User: The target is Regulation of nuclear pre-mRNA domain-containing protein 1A.

Target sequence: MSAFSEAALEKKLSELSNSQQSVQTLSLWLIHHRKHSRPIVTVWERELRKAKPNRKLTFLYLANDVIQNSKRKGPEFTKDFAPVIVEAFKHVSSETDESCKKHLGRVLSIWEERSVYENDVLEQLKQALYGDKKPRKRTYEQIKVDENENCSSLGSPSEPPQIKNLEKGSLKW

Starting binder: MKVEKKAEKLISKYPKRHQDLARYLFKFVYKSETEGVEVNEEVEEEILNLFLKLLELFRELSRQYPNYNFLQ

Folding the sequences together gives this model.
């Protein structure tokens, strides 16, 4: 029988693309190997940090697919992703643009709706994604009026991005 | 190759909407099982066995989620 190996997973992650077929096929393979969930999550996190910024969102899509679709097979992935998922969201959010943050917001909304994680993890995820609305605080710069920093528009994510396909309420998975 | 023909025969019995993913899944398994090894009858049996296991998992998920999608 084909055995799981960390090297095989590294290679599959390097070949992962953002297509539904690529994410779903690797997800199925991971769920099949769910008894190795701990080393799977370890390799996933390590390779996520190495990946180019334009690929990091796809790693989170993979994690989302695995976490949600493995629940009926067992708790292994939900449990093993929990200690790393908040830092992973923070990492990807800091390295990507606002379009990526909107997509992460959608993933987080789905997780909240479906009770994938408890409220304490969900709040940490929200903080990791949206964070402090002020980009940086310079306490005594308030005396010097510097109005050219558009970072004050960080209030824009006060509402989740409106994605047309999410208006249907509880979505099919 | 013999295993490709067997796989396509199985895939052709699937609803049309699922066949593209099933073909992608077979290609994924084939690449995974042939990397670094010479293809022989034993390797072809491993390919078919793993493909069938993953295909069954896909079928199970499709029954649980009628509109199964990776971001649904």
């Amino acid at each position: 029988m084909s055995a799981f190996s960390e090297a095989a997973l590294e290679k599959k992650l390097s070949e992962l693309s953002n297509s539904q077929q690529s994410v779903q096929t690797l997800s199925l393979w991971l769920i099949h190997h769910r008894k190795h969930s701990r080393p799977i999550v370890t390799v996933w996190e390590r390779e996520l940090r190495k990946a180019k910024p334009n690929r990091k969102l796809t790693f989170l899509y993979l994690a989302n697919d695995v976490i949600q679709n493995s629940k009926r097979k067992g708790p292994e992935f939900t449990k093993d992703f929990a200690p790393v998922i908040v830092e992973a969201f923070k990492h990807v959010s800091s390295e990507t643009d606002e379009s990526c943050k909107k997509h992460l917001g959608r993933v987080l909304s789905i997780w909240e709706e479906r009770s994938v994680y408890e409220n304490d993890v969900l709040e940490q995820l929200k903080q990791a994604l949206y964070g402090d609305k002020k980009p940086r605080k310079r306490t005594y710069e308030q005396i010097k009026v510097d109005e050219n920093e558009n970072c004050s528009s960080l209030g824009s994510p006060s509402e989740p991005p409106q994605i047309k396909n999410l208006e249907k309420g509880s979505l099919k998975w | 190759m013999k295993v490709e023909k067997k796989a396509e025969k199985l895939i052709s019995k699937y609803p049309k909407r699922h066949q593209d993913l099933a073909r992608y899944l077979f290609k994924f398994v084939y690449k995974s099982e042939t990397e670094g090894v010479e293809v022989n009858e034993e390797v072809e049996e491993e390919i078919l066995n793993l493909f069938l296991k993953l295909l069954e998992l896909f079928r199970e998920l499709s029954r649980q989620y009628p509109n199964y999608n990776f971001l649904q």

All structures and outcomes here are computed predictions, with no experiment to confirm them.

Does changing the binder's Glu33 to Asp and Lys53 to Asn improve the fit?

Model: No, predicted binding worsens sharply. In binder helix 2, Glu33 hydrogen-bonds to target Ser2, while Lys53 in helix 3 rests against target Met1 and His32. The shorter replacements may not reach these partners, but the variant cannot be placed reliably.

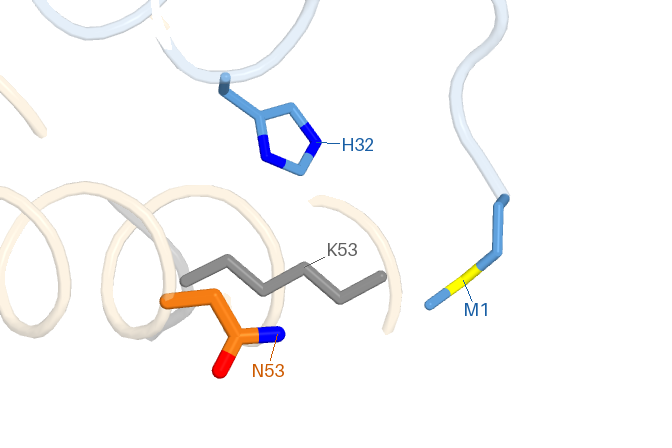
Lys53 to Asn is overlaid on the earlier pose, with the old side chain gray, the new one orange, and target Met1 and His32 blue. In every panel, a dashed line is a polar contact in that particular model; the text goes by what most predictions agree on, which may be fewer bonds.

User: Compared with the incumbent, still the starting design, do Asp20 to Gln and Leu57 to Met improve binding?

Model: No, modelled binding declines steeply. Binder Asp20 in helix 2 only grazes target Gln21, whereas Leu57 in helix 3 nestles against target Leu28, Ile31 and Lys73. No dependable complex emerges. Losing leucine's branched shape is a plausible cause, though neither substitution is tested alone.

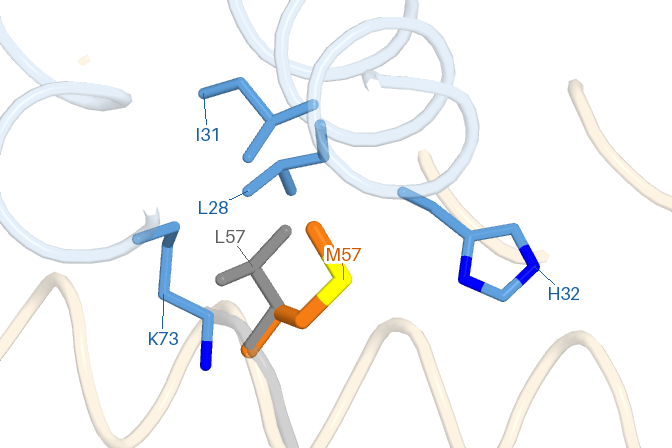
Leu57 to Met is overlaid on the earlier pose beside target Leu28, Ile31, His32 and Lys73.

User: Is the variant with Leu25 to Tyr and Glu33 to Lys predicted to be the better binder?

Model: No, it is predicted far worse, with no clear docking position. Both sites lie in binder helix 2. Tyrosine may crowd target Thr25 and Leu28, where leucine fits, and lysine cannot accept a hydrogen bond from target Ser2 as glutamate can.

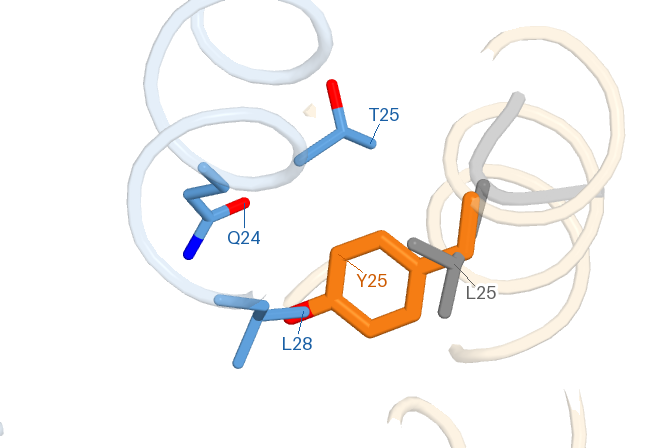
Leu25 to Tyr is overlaid on the earlier pose near target Gln24, Thr25 and Leu28.

User: Do Asp20 to Glu and Glu46 to Phe improve complementarity?

Model: No, computed binding is much weaker, and the placement becomes uncertain. Binder Asp20 only brushes target Gln21, and Glu46 in helix 3 scarcely reaches target Met1. Such marginal contacts do not explain the loss.

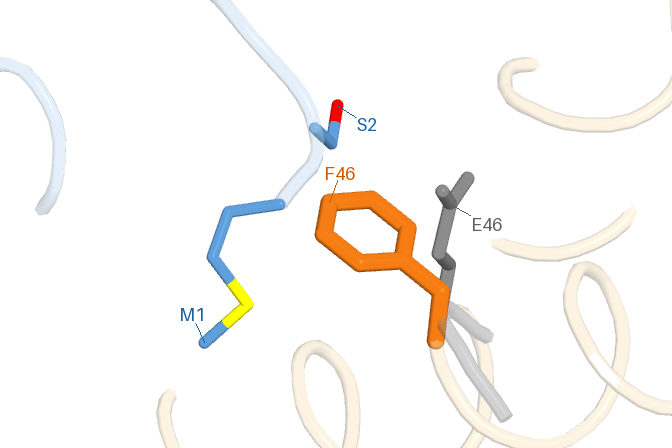
Glu46 to Phe is overlaid on the earlier pose near target Met1 and Ser2.

User: Against the incumbent, do Leu50 to Lys and Pro66 to Arg strengthen binding?

Model: No, expected binding falls greatly. Binder Leu50 in helix 3 leans on target His32, while the loop residue Pro66 has no lasting partner. The variant finds no reliable position, perhaps because a charge suits that patch poorly or the loop needs proline's stiffness.

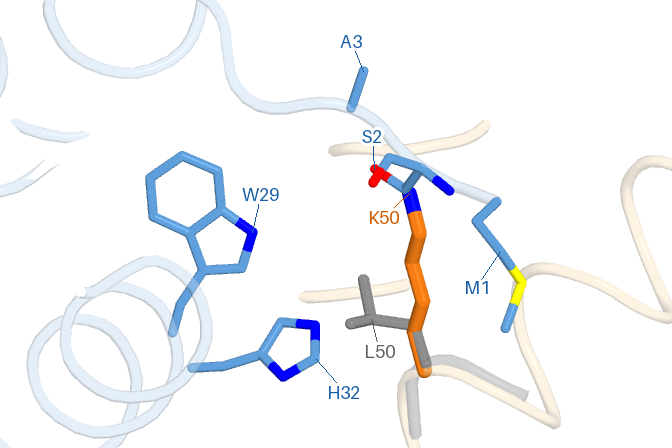
Leu50 to Lys is overlaid on the earlier pose near target Met1, Trp29 and His32.

User: Would Lys31 to Trp with Lys53 to Val make a better binder?

Model: No, it is predicted much worse and cannot be docked with confidence. Tryptophan cannot keep the salt bridge from Lys31, in binder helix 2, to target Glu15. Valine is short and a poor helix former, so it may also forfeit the contacts with target Met1 and His32.

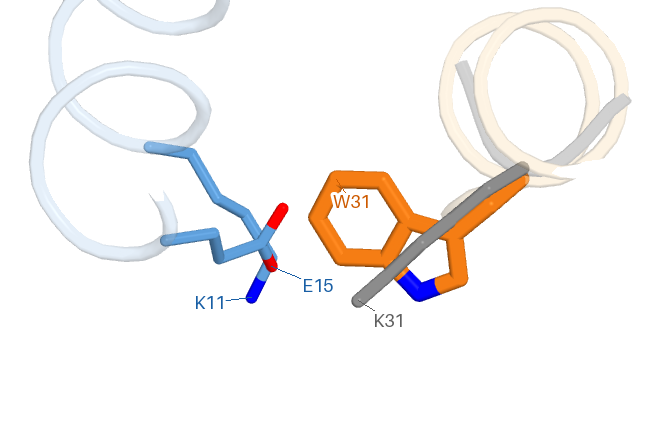
Lys31 to Trp is overlaid on the earlier pose beside target Lys11 and Glu15.

User: Do Glu33 to Asn and Phe70 to Ile improve the interface?

Model: No, predicted binding worsens greatly. Phe70, in the binder's tail, lies against target Gln20, Val23, Gln24, Tyr61 and Asp65. Isoleucine may cover less of that surface, and asparagine may miss target Ser2, but the new complex is too uncertain to tell.

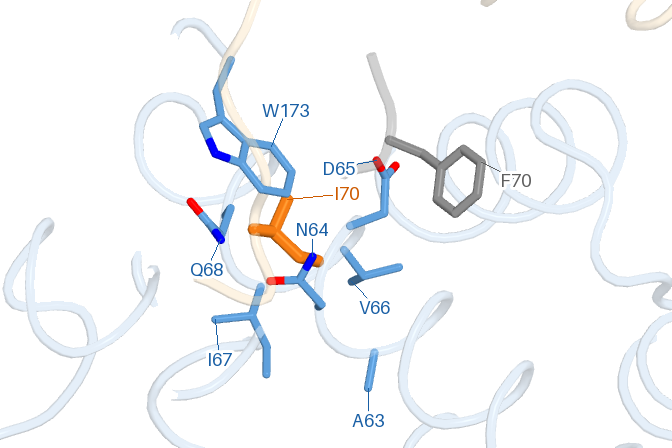
Phe70 to Ile is overlaid on the earlier pose with target Asn64, Asp65, Gln68 and Trp173.

User: Relative to the incumbent, do Leu50 to Ser and Leu61 to Lys improve binding?

Model: Yes, modelled binding improves, and this becomes the incumbent. In binder helix 3, position 50 trades contact with target His32 for contact with target Met1, including a hydrogen bond to its backbone. Lys61 lies against target Asn69, as leucine does.

The binder shifts: its Tyr14, Arg17 and Leu54 gain contacts with target Trp173, Ser170 and Met1, respectively. Its Phe58 and Phe70 ease away from target Leu28 and Gln24, and its Gln64 loses a hydrogen bond to target Arg72. A small hydroxyl may suit the target's N-terminus better than the lysine tried earlier, though either substitution could drive the gain.

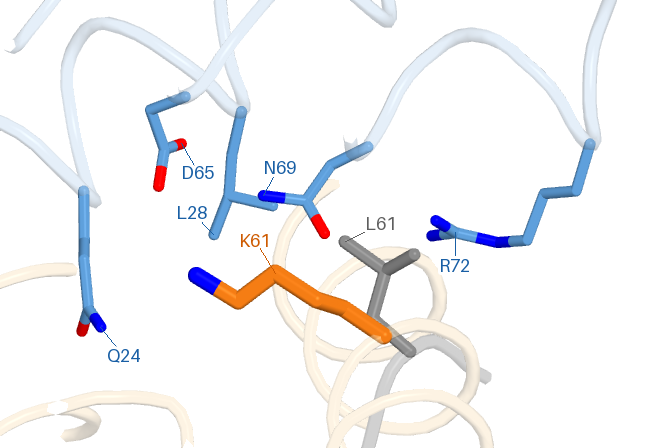
Leu61 to Lys is shown with target Gln24, Leu28, Asp65, Asn69 and Arg72.

User: Is a version adding Leu54 to Arg and Gln64 to Asn predicted to bind better?

Model: No, it is predicted far worse, without a trustworthy pose. In binder helix 3, Leu54 sits among target Met1, Trp29 and His32, and Gln64 touches target Arg72. Burying a charge in leucine's largely nonpolar site is probably costly, and asparagine has less reach than glutamine.

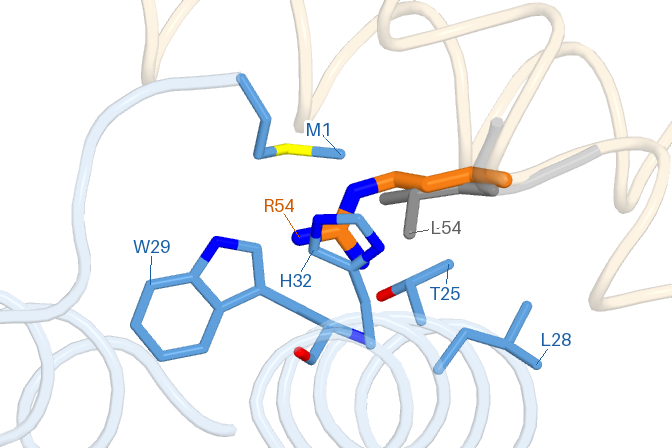
Leu54 to Arg is overlaid on the earlier pose among target Met1, Leu28, Trp29 and His32.

User: Do Phe58 to Ile and Glu60 to Met improve the fit?

Model: No, computed binding is about unchanged, so the incumbent stays. In binder helix 3, Ile58 settles against target Leu28, which phenylalanine only skims. Met60 replaces salt bridges to target Arg72 and Lys73 with packing against both. As the pose shifts, binder Glu35 nears the like-charged target Glu15, and binder Arg17 leaves target Ser170. Gains and losses may cancel.

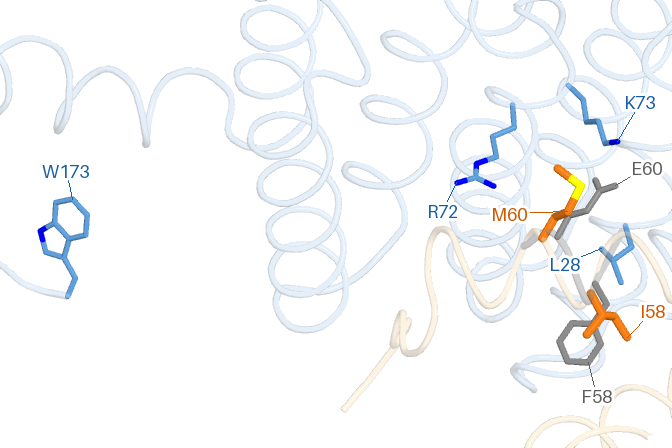
Phe58 to Ile and Glu60 to Met are shown with target Leu28, Arg72, Lys73 and Trp173.

User: Compared with the incumbent, does the step with Arg17 to Gly and Glu35 to Trp help?

Model: No, expected binding declines sharply. Arg17 in binder helix 2 touches target Ser170 and hydrogen-bonds to the backbone of target Gly169; glycine does neither and may loosen the helix. In a binder loop, Trp35 still touches target Lys11 but lacks glutamate's salt bridge. The binder also moves, parting its Arg59 from target Trp173.

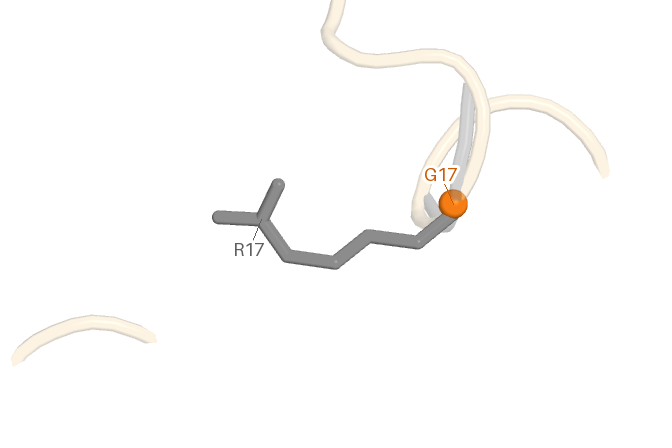
Arg17 to Gly is shown with the old binder overlaid on the new pose and no target residue near enough to draw.

User: Is the variant with Pro15 to Leu and Leu71 to Glu the better binder?

Model: No, it is predicted much worse, and its placement is unresolved. Both are binder loop positions: Pro15 has no consistent partner, and Leu71 rests on target Tyr61. A carboxylate probably suits that ring poorly, and losing proline could alter the binder's shape.

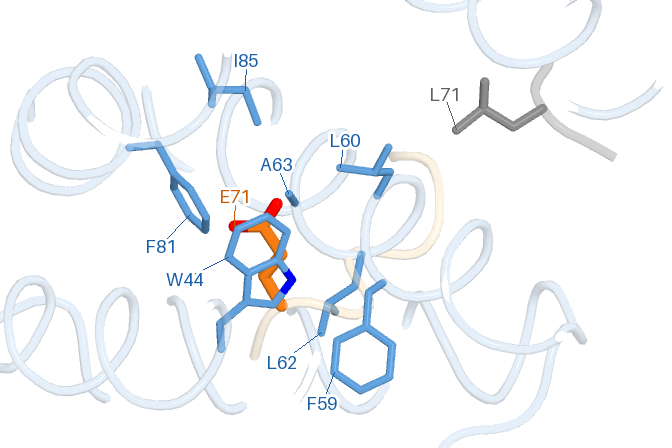
Leu71 to Glu is overlaid on the earlier pose with target residues including Phe59, Leu60, Leu62 and Ala63.

User: Do Leu25 to Lys and Phe70 to Asn improve complementarity?

Model: No, predicted binding worsens. Binder Lys25 keeps the contacts with target Thr25 and Leu28 and adds a hydrogen bond to target Gln24. Binder position 70 goes from grazing target Asn64 and Gln68 to grazing target Tyr61. In the shifted pose, binder Phe58 replaces Leu21 against target Gln24, while binder Tyr14 and Arg17 lose target Trp173 and Ser170. These losses may outweigh the new bond.

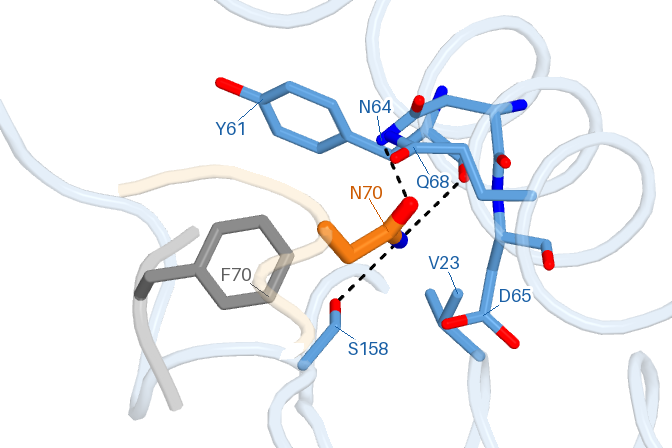
Phe70 to Asn is shown near target Tyr61, Asn64 and Gln68, with the old binder overlaid on the new pose.

User: Against the incumbent, do Glu46 to Arg and Asn69 to Ser strengthen binding?

Model: Yes, modelled binding improves, and both substitutions carry forward. Binder Glu46 hydrogen-bonds to the backbone of target Met1, whereas Arg46 lies against that residue and hydrogen-bonds to target Ser2. In the binder's tail, Ser69 gives up asparagine's hydrogen bond to target Gln20. Binder Phe58 also regains target Leu28. Arginine's long stem and polar tip may suit the target's N-terminus, but its contribution is not isolated.

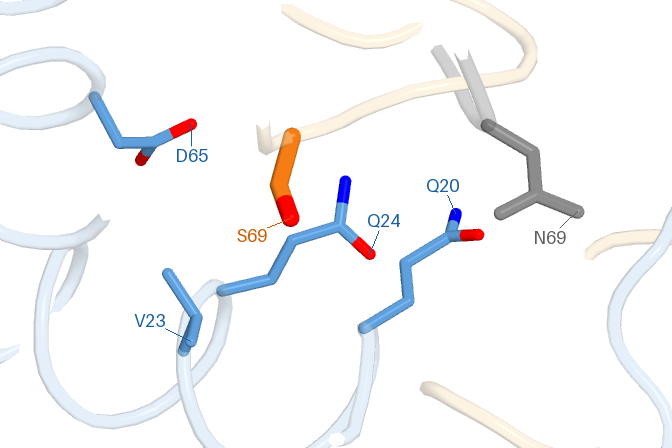
Asn69 to Ser is shown near target Gln20, Val23, Gln24 and Asp65, with the old binder overlaid on the new pose.

User: Would Ser32 to Phe with Lys61 to Pro make a better binder?

Model: No, it is predicted far worse. In the incumbent, Ser32 of helix 2 hydrogen-bonds to target Lys12, and Lys61 touches target Asn69 and now forms a salt bridge with target Asp65. The variant docks differently, with its Phe32 against target Ile31 and Lys73 and its Pro61 hardly reaching target Ser19 and Gln21. Proline may distort helix 3, and phenylalanine may not fit serine's place.

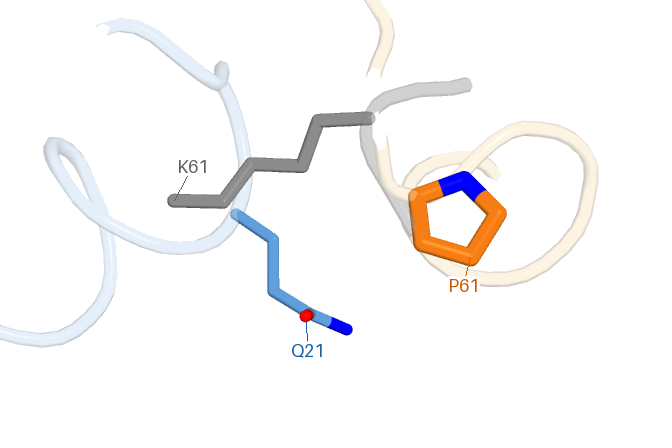
Lys61 to Pro is shown near target Gln21, with the old binder overlaid on the new pose.

User: Do Asn49 to Ser and Phe70 to Tyr improve the interface?

Model: No, expected binding is about the same, and the incumbent stays. Position 49 in binder helix 3 has no lasting target partner with either residue. Binder Phe70 touches target Gln20, Val23 and Tyr61, with a backbone hydrogen bond to target Asn64. After a shift in pose, Tyr70 rests on target Tyr61 and Asp65, suggesting that either aromatic ring can serve.

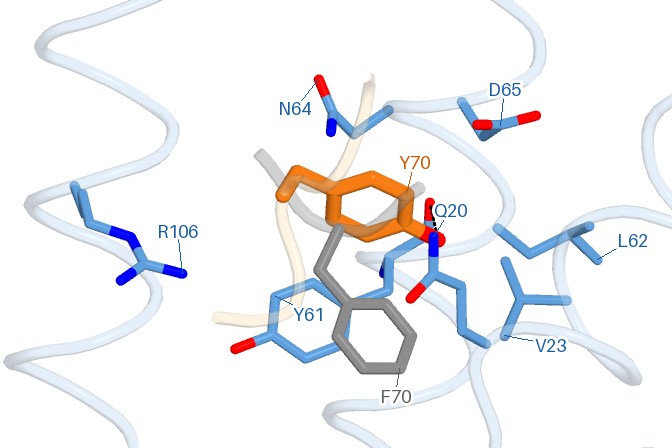
Phe70 to Tyr is shown with target Gln20, Val23, Tyr61, Asn64 and Asp65.

User: Compared with the incumbent, do Leu54 to Trp and Lys61 to Glu improve binding?

Model: No, computed binding is much weaker. Binder Trp54 keeps leucine's partners, target Met1, Leu28, Trp29 and His32. Binder Glu61 leaves target Asp65 and Asn69 for contact with target Leu28 and a salt bridge to target Lys73. The binder shifts, and its Leu21, Leu25 and Glu33 lose interactions with target Gln24, Leu28 and Ser2, respectively. Tryptophan's bulk or repulsion from target Asp65 could be displacing it.

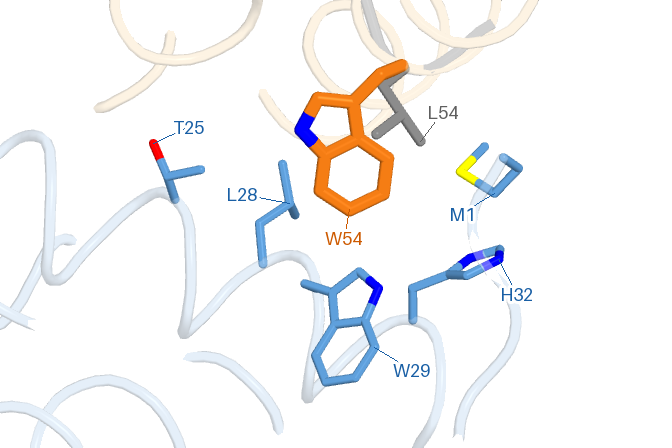
Leu54 to Trp is shown among target Met1, Leu28, Trp29 and His32, with the old binder overlaid on the new pose.

User: Is the variant with Arg17 to Lys and Leu57 to Phe the better binder?

Model: No, it is predicted far worse. Binder Arg17 now only brushes target Leu166 and Glu167, and lysine finds no consistent partner. Binder Phe57 touches target His32 and Lys73, as leucine does, but the pose shifts. The ring may be too bulky, though the contacts do not explain so large a loss.

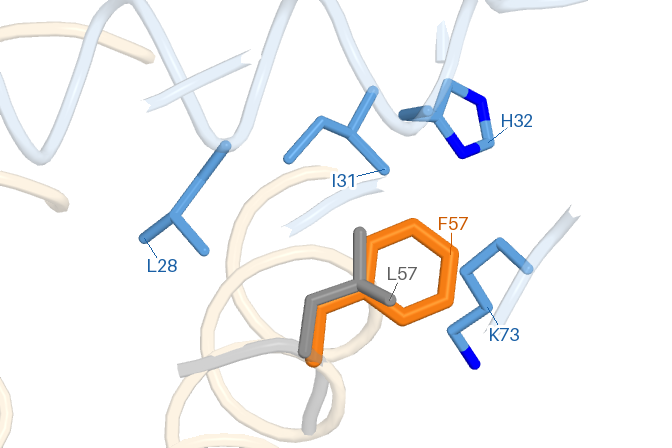
Leu57 to Phe is shown beside target Leu28, Ile31, His32 and Lys73.

User: Which design is best overall, and what does this target want from a binder?

Model: The best carries Glu46 to Arg, Leu50 to Ser, Leu61 to Lys and Asn69 to Ser. It is predicted to bind far better than the start, with a confidently modelled interface.

Final binder: MKVEKKAEKLISKYPKRHQDLARYLFKFVYKSETEGVEVNEEVEERILNSFLKLLELFREKSRQYPNYSFLQ

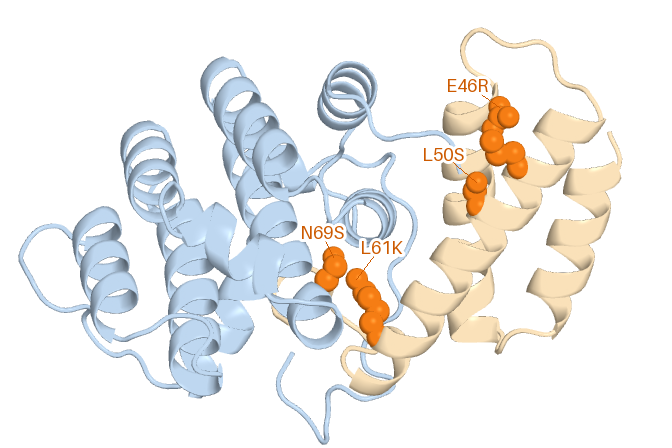
The final complex shows the target pale blue, the binder pale orange, and the substituted side chains as orange spheres.

The predictions favor a nonpolar core of binder Leu21, Tyr24, Leu25, Phe28, Leu54, Leu57 and Phe58 along the target helix from Gln21 to His32. In the binder's tail, they favor an aromatic ring at 70 against target Tyr61, with leucine at 71.

Around that core, they favor complementary charges: binder Lys31, Glu35 and Lys61 pair with target Glu15, Lys11 and Asp65, respectively. Binder Ser32 hydrogen-bonds to target Lys12, while binder Glu33, Arg46 and Ser50 offer polar groups around target Met1 and Ser2. The salt bridges of binder Glu60 appear replaceable, at least by methionine alongside Ile58.

The predictions disfavor variants with larger rings at binder positions 25, 32, 54 or 57, charges at 25, 54 or 71, shorter side chains at 33 or 53, and proline or glutamate at 61. Because every step pairs two substitutions, these preferences for individual positions remain inferences.